Side-chain edits to a nanobody against rat beta-microseminoprotein

A binding site made largely of beta strands poses a mixed chemical problem when aromatic rings and cysteines lie beside charged side chains. A binder has to cover the nonpolar surface while giving nearby polar groups a partner or leaving them open to water. Rat beta-microseminoprotein presented such a site to a 115-residue nanobody.

Target sequence: ACSIQRLKRLPNEKSDECTDVDGGKHVLNTYWQKNCEWCFCEKTAITCCTKTLIPVSYDKKRCQRQFHSENCTYSVVERTNPGKTCPVNGWTI

Starting nanobody: QLQLVESGGGLVQAGGSMRLSCAASRNIDYMDMGWHRQAPGKQRELVAKIVFSYISYADSVKGRFTISRDNTKNTVYLQMNSLKVEDTAVYYCAAFDFSDGQEYWGQGTQVTVSS

The two are predicted to dock like this:
């Protein structure tokens, strides 16, 4: 999934940079990582997309997905025995 | 590793049309795909970018160029209409794989627009 931050540049603001919502400065046409996302600086917008693959095809009755923030990944485990993984037949982003 | 191979470039008269293709060696579903161009003596510039259904264009090509992708063929296209001499450049396909943070580039294809 992706989000878009439209940029409203002041007359004296550099057009070769993006300022993100936290005040970070980034060069036009470069990527940076933030909160399990990759962000890209365009002239009129910052576009951020998740780096995390989302499991969508698995047994939803017996299994549940579990997010791991330390490496921005999902695993799919048994609801009654979370130490045991489940097969995943499809992923999306 | 990802290989990107551009095709479809060549010589075209101003006002004409041309379609570029970028064939990827593996699945591109989870990638930011784009076209860049570099004219002689100029800096490389982003022309068009496509991520899922989100599409953006450089101001200089809006309304004339259309980026699209066919994920079943692992291919990205750039339809270029109403070509101008100023569009003359080497066009590069680029991909950013969100899962590994790696950027990949093709070797480029020459587009020459004659007046």
């Amino acid at each position: 999934a992706c989000s878009i931050q439209r940029l409203k540049r002041l007359p004296n603001e550099k057009s070769d940079e993006c300022t993100d919502v936290d005040g970070g400065k980034h060069v036009l046409n470069t990527y940076w990582q933030k909160n399990c996302e990759w962000c890209f600086c365009e002239k009129t917008a910052i576009t951020c997309c998740t780096k995390t693959l989302i499991p969508v095809s698995y047994d939803k009755k017996r299994c549940q997905r579990q997010f791991h923030s330390e490496n921005c990944t999902y695993s799919v485990v048994e609801r009654t025995n979370p130490g045991k993984t489940c097969p995943v037949n499809g992923w999306t982003i | 590793q990802l290989q990107l191979v551009e095709s479809g470039g060549g010589l075209v008269q101003a006002g004409g049309s041309m379609r570029l293709s970028c064939a990827a060696s593996r699945n591109i579903d989870y990638m930011d795909m784009g076209w860049h161009r570099q004219a002689p003596g100029k800096q490389r510039e982003l022309v068009a970018k496509i991520v899922f259904s989100y599409i953006s264009y450089a101001d200089s090509v809006k309304g004339r160029f259309t980026i699209s992708r066919d994920n079943t063929k692992n291919t990205v296209y750039l339809q270029m209409n109403s070509l101008k001499v100023e569009d003359t450049a080497v066009y590069y396909c680029a991909a950013f794989d969100f899962s590994d943070g790696q950027e990949y580039w093709g070797q480029g294809t020459q587009v020459t627009v004659s007046s």

All structures and effects on binding described here were computed, and none was measured. Residues are numbered sequentially along each chain, without an antibody numbering scheme, and every edit was made to the binder.

In the starting model, binder Y30 in CDR1 lay against target T92 and I93, while binder D32 and K49 hydrogen-bonded to target Y31. CDR2 reached target C2, I4, F40, E42 and I93, and CDR3 covered target Y31, W38 and C49. Each variant was made from and compared with the best design so far, called the working design.

1. The first variant carried F98→M/E103→Y in CDR3. F98 had packed against target W38 and C49, with a backbone hydrogen bond to W38, while E103 had grazed target Y31. Predicted affinity was about the same, and the edits were not kept. The variant could not be placed reliably on the target, so its contacts were unknown.

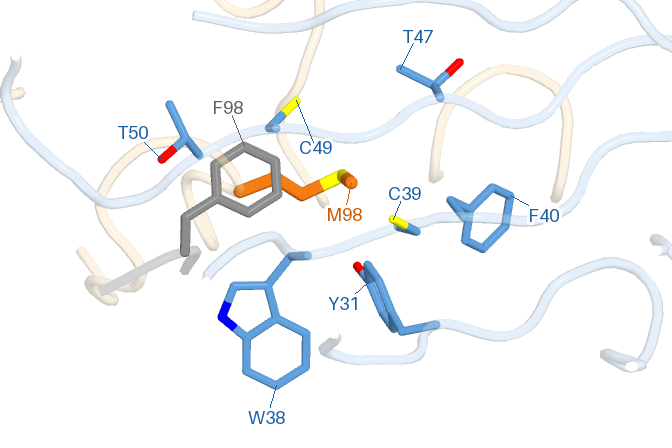
F98→M is shown near target W38 and C49, with the old side chain gray, the new one orange and target residues blue. Here and below, any dashes link polar atoms that lie close in one sampled model; only those that persist from model to model count as bonds in the text.

2. F96→V/F98→L replaced both CDR3 rings, which had touched target Y31 and W38, and W38 and C49, respectively. The variant was a poorer predicted binder and was set aside. Its pose was uncertain. Loss of aromatic surface was a plausible cause, but the pair did not separate the two positions.

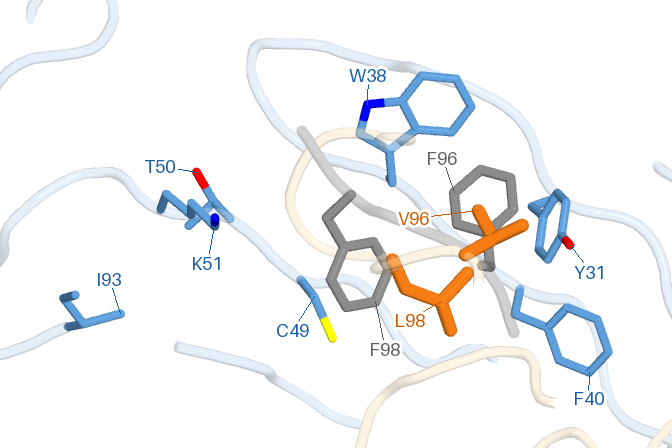
F96→V/F98→L is shown with target Y31, W38, F40 and C49.

3. F96→V alone removed the ring that had rested on target Y31 and W38. Predicted affinity fell. No dependable pose emerged, but the edit was evidently unfavorable by itself, perhaps because a short, branched valine could not reach both target rings.

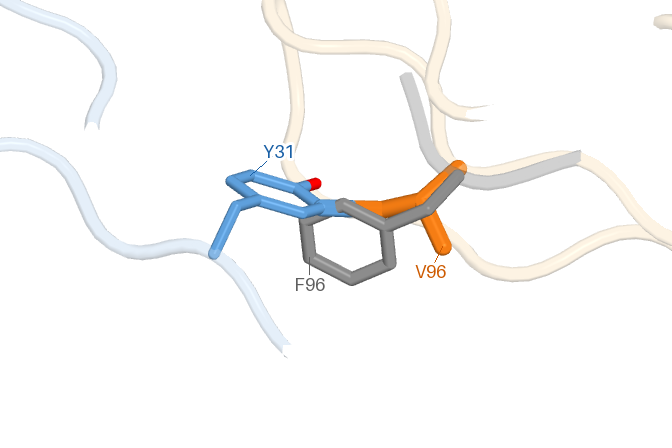
F96→V is shown near target Y31, with the old binder laid onto the new pose.

4. E103→V put a small nonpolar group in place of the glutamate that had brushed target Y31. This was probably a poorer predicted binder, and it was not retained. With so slight an original contact and no trustworthy new pose, the structures offered no explanation.

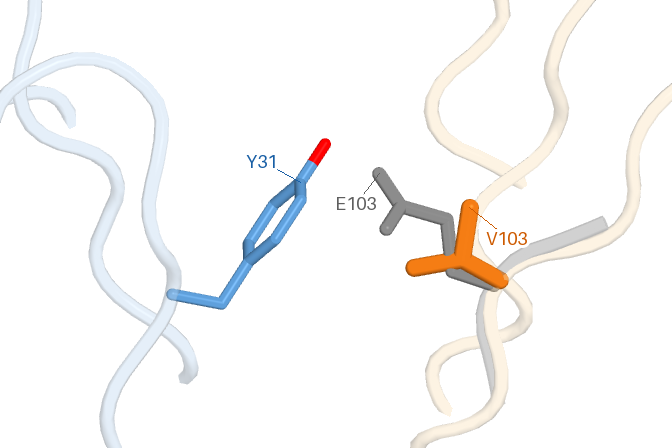
E103→V is shown beside target Y31.

5. F96→A cut the side chain touching target Y31 and W38 back to a methyl group. The variant was predicted to bind more weakly, leaving the starting sequence as the working design. Its placement was unresolved, but alanine and valine together suggested that this position needed a larger side chain.

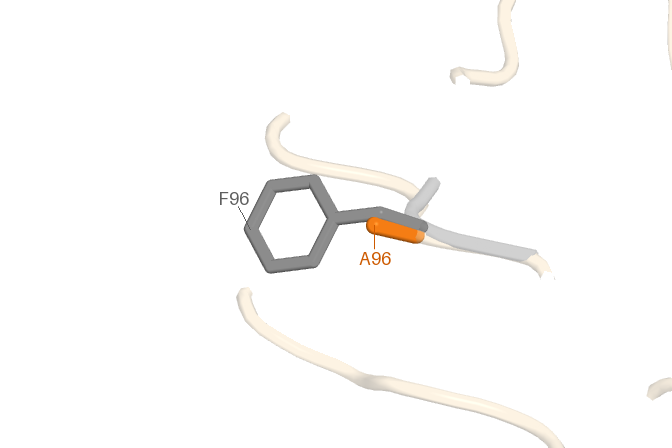
F96→A is shown with the old binder laid onto the new pose and no target residue near enough to draw.

6. F52→Y added a hydroxyl to the CDR2 ring that had contacted target C2 and I93. Predicted affinity rose sharply, and this became the working design. Y52 kept both contacts, added target A1 and C49, and hydrogen-bonded to the backbone of target T50. Nearby, binder V51 met target C49 and binder Y54 gained a hydrogen bond to target E42. The hydroxyl may have supplied a polar anchor that helped the whole loop settle.

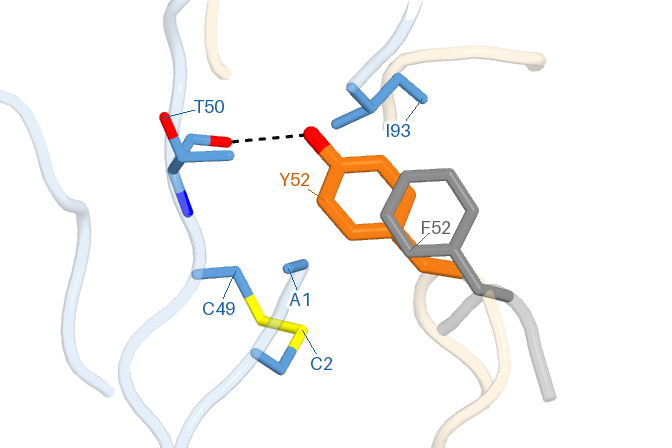
F52→Y is shown among target A1, C2, C49, T50 and I93.

7. G101→I introduced a bulky side chain in CDR3, where glycine had only skimmed target W38. The edit was expected to hurt and was dropped. I101 did pack against W38, and binder Y54 and S99 gained contacts, but binder K49 lost its hydrogen bond to target Y31 and binder Y30 left target I93. Replacing a flexible glycine may have cost more elsewhere than the local packing repaid.

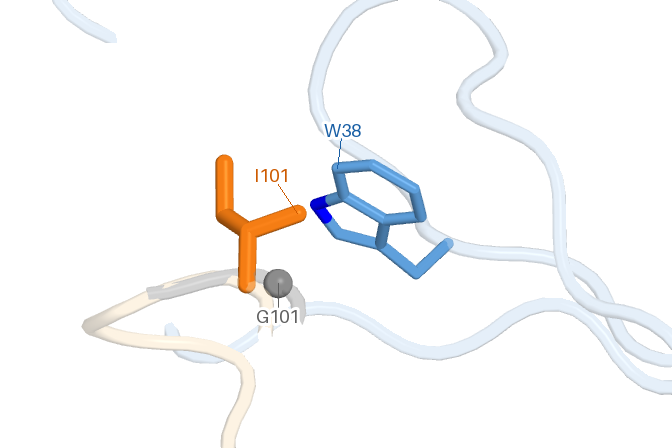
G101→I is shown next to target W38.

8. Y30→W enlarged the CDR1 ring, which in the working design lay against target K51, L53 and I93. Predicted binding hardly changed, so tyrosine stayed. W30 touched L53 and I93 but not K51, and the larger ring apparently found no useful extra surface.

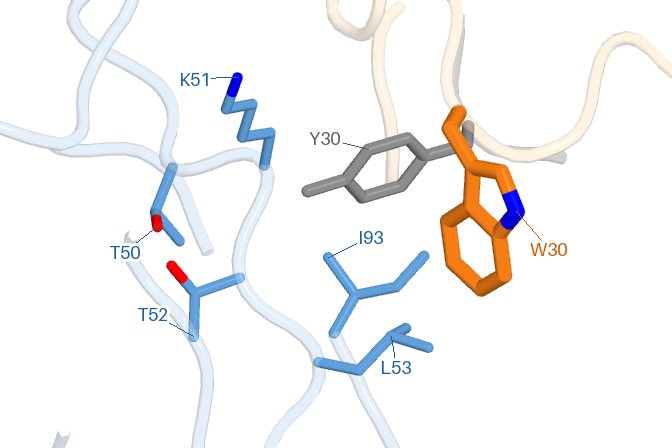
Y30→W is shown with target K51, L53 and I93.

9. F98→L/S99→D altered neighbors in CDR3. F98 had contacted target W38, C49 and K51, whereas S99 had no steady partner. The variant was a better predicted binder, and both edits were carried forward. L98 still packed against W38 and C49 but lacked the backbone hydrogen bond, and D99 formed a salt bridge with target K51. Binder Y54 gained packing with target E42, while binder Y30 lost target I93. Charge pairing seemed the likelier benefit, although this variant alone could not establish that.

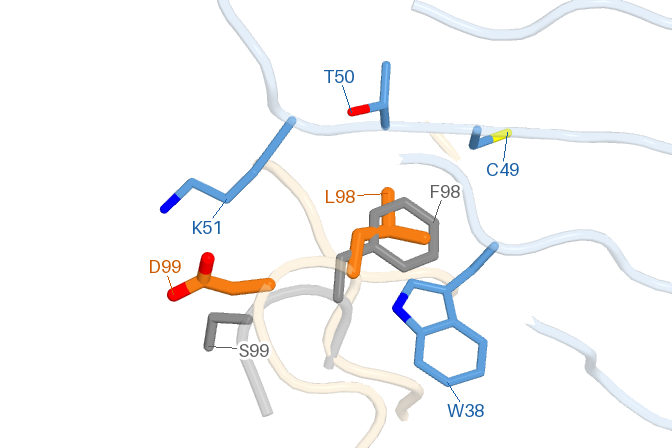
F98→L/S99→D is shown with target W38, C49 and K51.

10. Y52→F/L98→F restored two original phenylalanines. Y52 had touched target A1, C2, T50 and I93, and L98 had touched target W38 and C49. Predicted affinity held about level, and the working design stood. F52 packed broadly without the hydrogen bond to T50, while F98 regained its backbone bond to W38. The edits may have offset one another, and the hydroxyl seemed to matter less here than in variant 6.

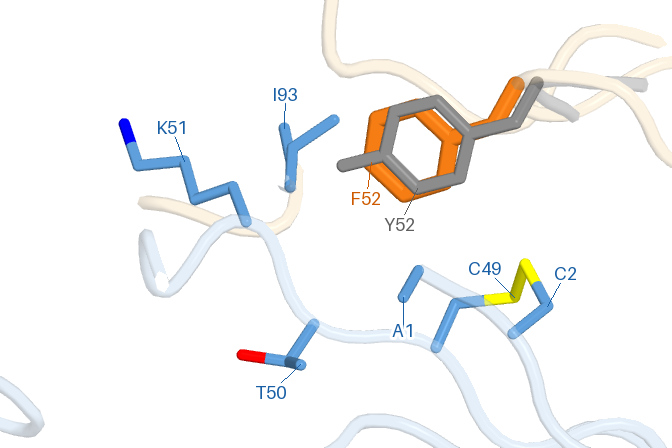
Y52→F is shown among target A1, C2, T50 and I93.

11. Y54→Q replaced a CDR2 ring that had lain across target I4, E42 and T47 and hydrogen-bonded to E42. Weaker binding was predicted, and the edit was rejected. Q54 touched only target C2 and I4. Binder Y52 also lost packing with target T50, and binder D99 lost its salt bridge, so the cost may have arisen partly at a distance.

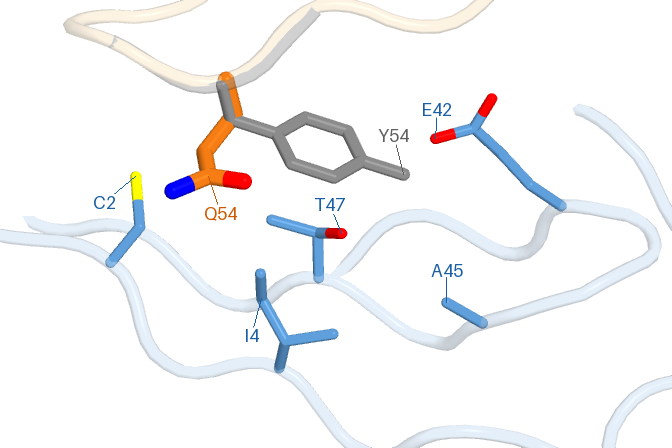
Y54→Q is shown with target C2, I4, E42 and T47.

12. S56→H/F96→L changed a CDR2 serine hydrogen-bonded to target E42 and the CDR3 ring on target Y31 and W38. The pair was expected neither to help nor to hurt, and was not adopted. H56 kept the hydrogen bond and added packing with E42, while L96 reached both target rings. Leucine seemed long enough where valine and alanine had not been, although histidine could have masked a cost.

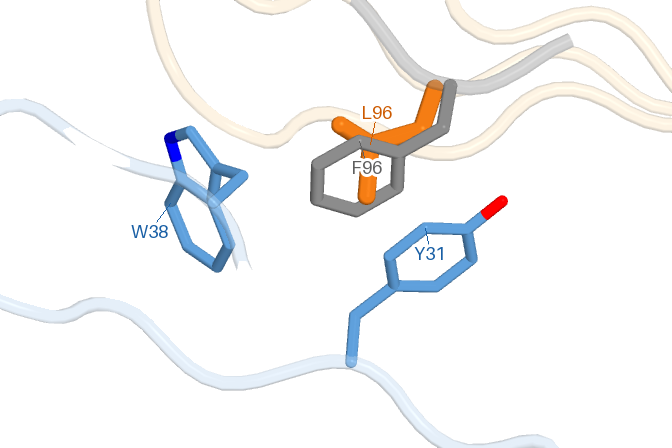
F96→L is shown beside target Y31 and W38.

13. L98→F, now alone, returned a ring to the position touching target W38 and C49. This variant was predicted to bind slightly more tightly and became the working design. The backbone hydrogen bond to W38 reappeared and binder Y30 regained target I93, suggesting a somewhat better fit. Because the sequence differed from variant 6 only by S99→D, the gain in variant 9 could now be assigned to the aspartate.

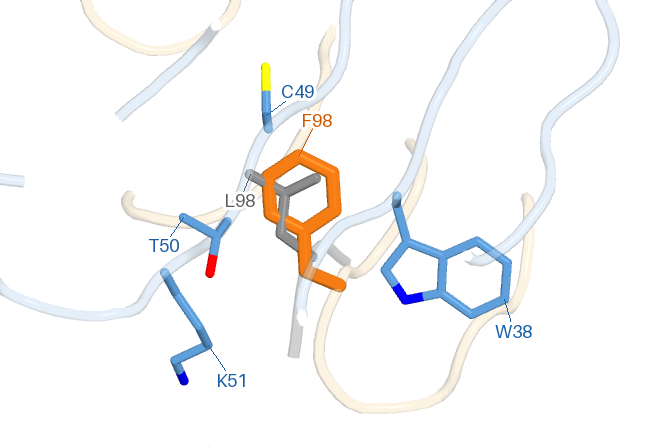
L98→F is shown with target W38, C49, T50 and K51.

14. Y54→Q was tried with F98 in place, again removing the ring from target I4, E42 and T47. Predicted affinity was essentially unchanged, and Y54 was retained. Q54 contacted only target C2, and binder framework residue L46 reached target E42. The salt bridge from binder D99 survived this time, which might explain the difference from variant 11.

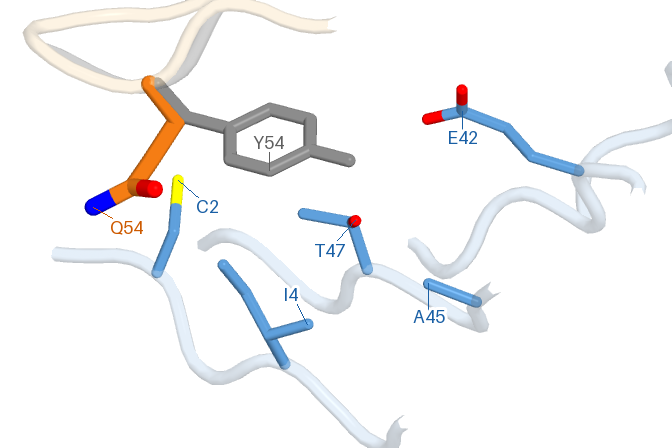
Y54→Q is shown near target C2, I4, E42, A45 and T47.

15. F98→A took away the ring covering target W38 and C49. The result was a poorer predicted binder, which was discarded. A98 kept its contact and backbone hydrogen bond with W38 but no longer reached C49. Among other shifts, binder D32 lost its hydrogen bond to target Y31. Since leucine had cost little even without the backbone bond, nonpolar bulk appeared to matter more than that bond.

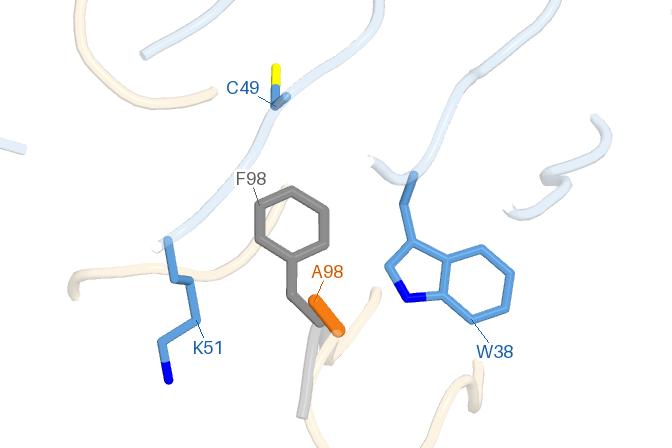
F98→A is shown with target W38, C49 and K51.

16. Y30→D placed an acid where the ring had met target K51 and I93. There was no appreciable change in predicted binding, and the edit was not kept. D30 formed a salt bridge with K51 but gave up I93, while binder Y52 lost its hold on target T50 and binder D99 lost packing with K51. These losses may have cancelled the new charge pair.

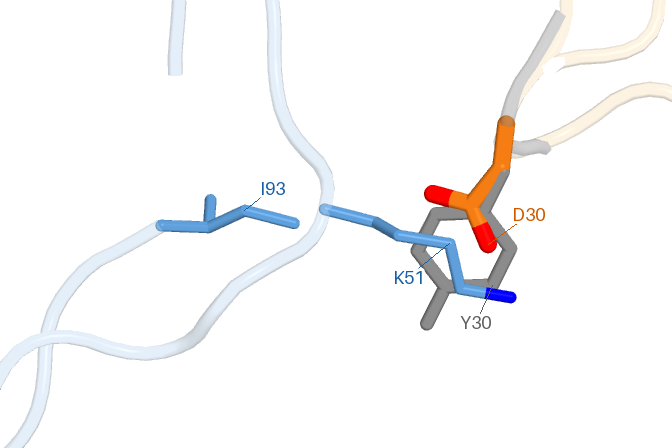
Y30→D is shown near target K51 and I93.

17. Y52→L removed the ring that had touched target A1, C2, T50 and I93, along with its hydrogen bond to the T50 backbone. Predicted affinity fell, so tyrosine remained. L52 reached only A1 and C2. Leucine was probably too short to span the gap between the target's two chain ends, as both aromatic residues had done.

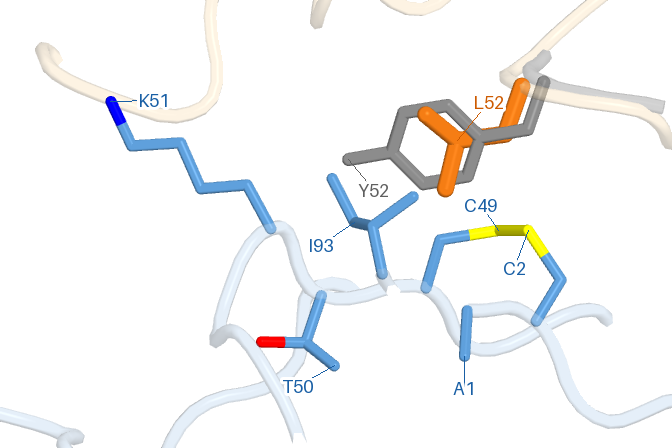
Y52→L is shown among target A1, C2, T50 and I93.

18. Y30→W was repeated in the newer working design, where tyrosine contacted target K51 and I93. The variant was a comparable predicted binder and was not taken forward. W30 kept both contacts, and binder F98 also met K51. Extra ring surface at position 30 again appeared to add little.

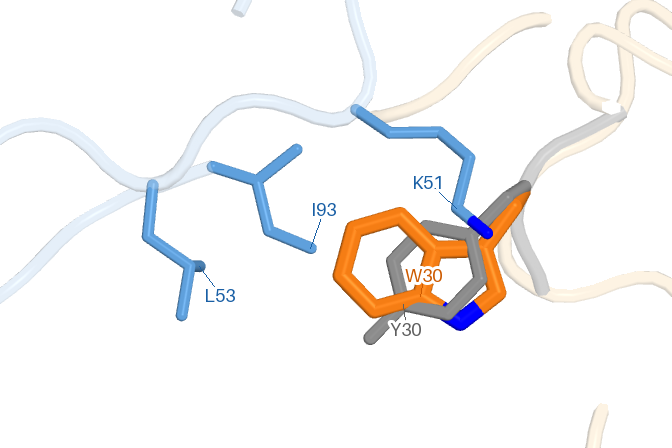
Y30→W is shown beside target K51, L53 and I93.

19. Y52→V/Y54→W shrank one CDR2 side chain and enlarged another. Y52 had covered target A1, C2, T50 and I93, and Y54 had covered target I4, E42 and T47. The variant was predicted to bind far more weakly and was rejected. V52 retained only C2, whereas W54 touched target I4, R6, A45 and T47 and still hydrogen-bonded to E42. Binder V51 lost target C2 and C49, and binder F98 lost its backbone bond, although binder D59 gained a salt bridge to target K43. Losing the ring at 52 was a likely contributor, given variant 17, but neither edit was tested alone.

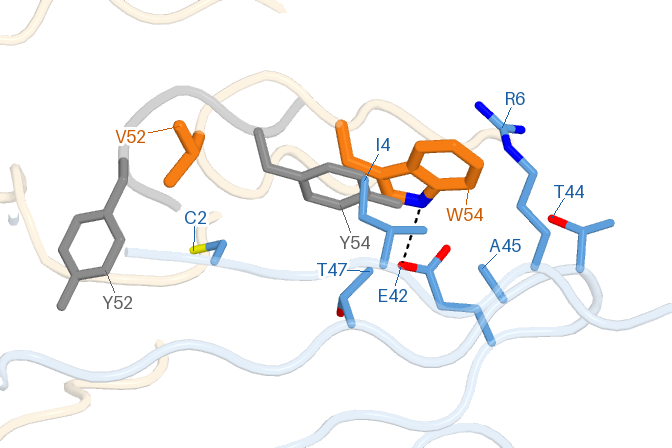
Y52→V/Y54→W is shown with target C2, I4, R6, E42 and T47.

The best design overall was variant 13, which differed from the start by F52→Y/S99→D. It was a far better predicted binder than the starting nanobody, and its interface was modelled with moderate confidence.

Final nanobody: QLQLVESGGGLVQAGGSMRLSCAASRNIDYMDMGWHRQAPGKQRELVAKIVYSYISYADSVKGRFTISRDNTKNTVYLQMNSLKVEDTAVYYCAAFDFDDGQEYWGQGTQVTVSS

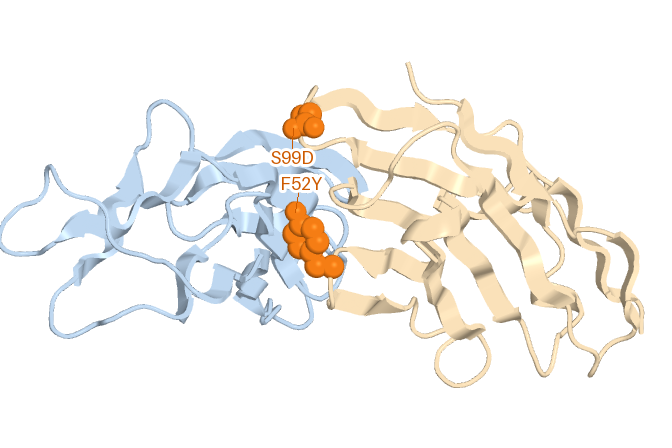
The final complex is shown with the target pale blue, the binder pale orange and the changed side chains, Y52 and D99, as orange spheres.

For this target, the predictions favored aromatic packing supported by well-placed polar groups. Binder position 52 did best with tyrosine, spanning target C2 and I93 and bonding to the backbone of target T50, and position 99 benefited from an aspartate facing target K51. Positions 96 and 98 called for large nonpolar side chains over target Y31, W38 and C49, with leucine slightly behind phenylalanine at 98 and tolerated at 96 in a paired edit. Hydrogen bonds from binder D32 to target Y31, and from binder Y54 and S56 to target E42, also featured in the final model, although the value of Y54 depended on context. Binder position 30 accepted tyrosine, tryptophan or aspartate about equally. The predictions argued against small residues at 96 or 98, aliphatic residues at 52, isoleucine in place of G101 and, less certainly, valine at 103.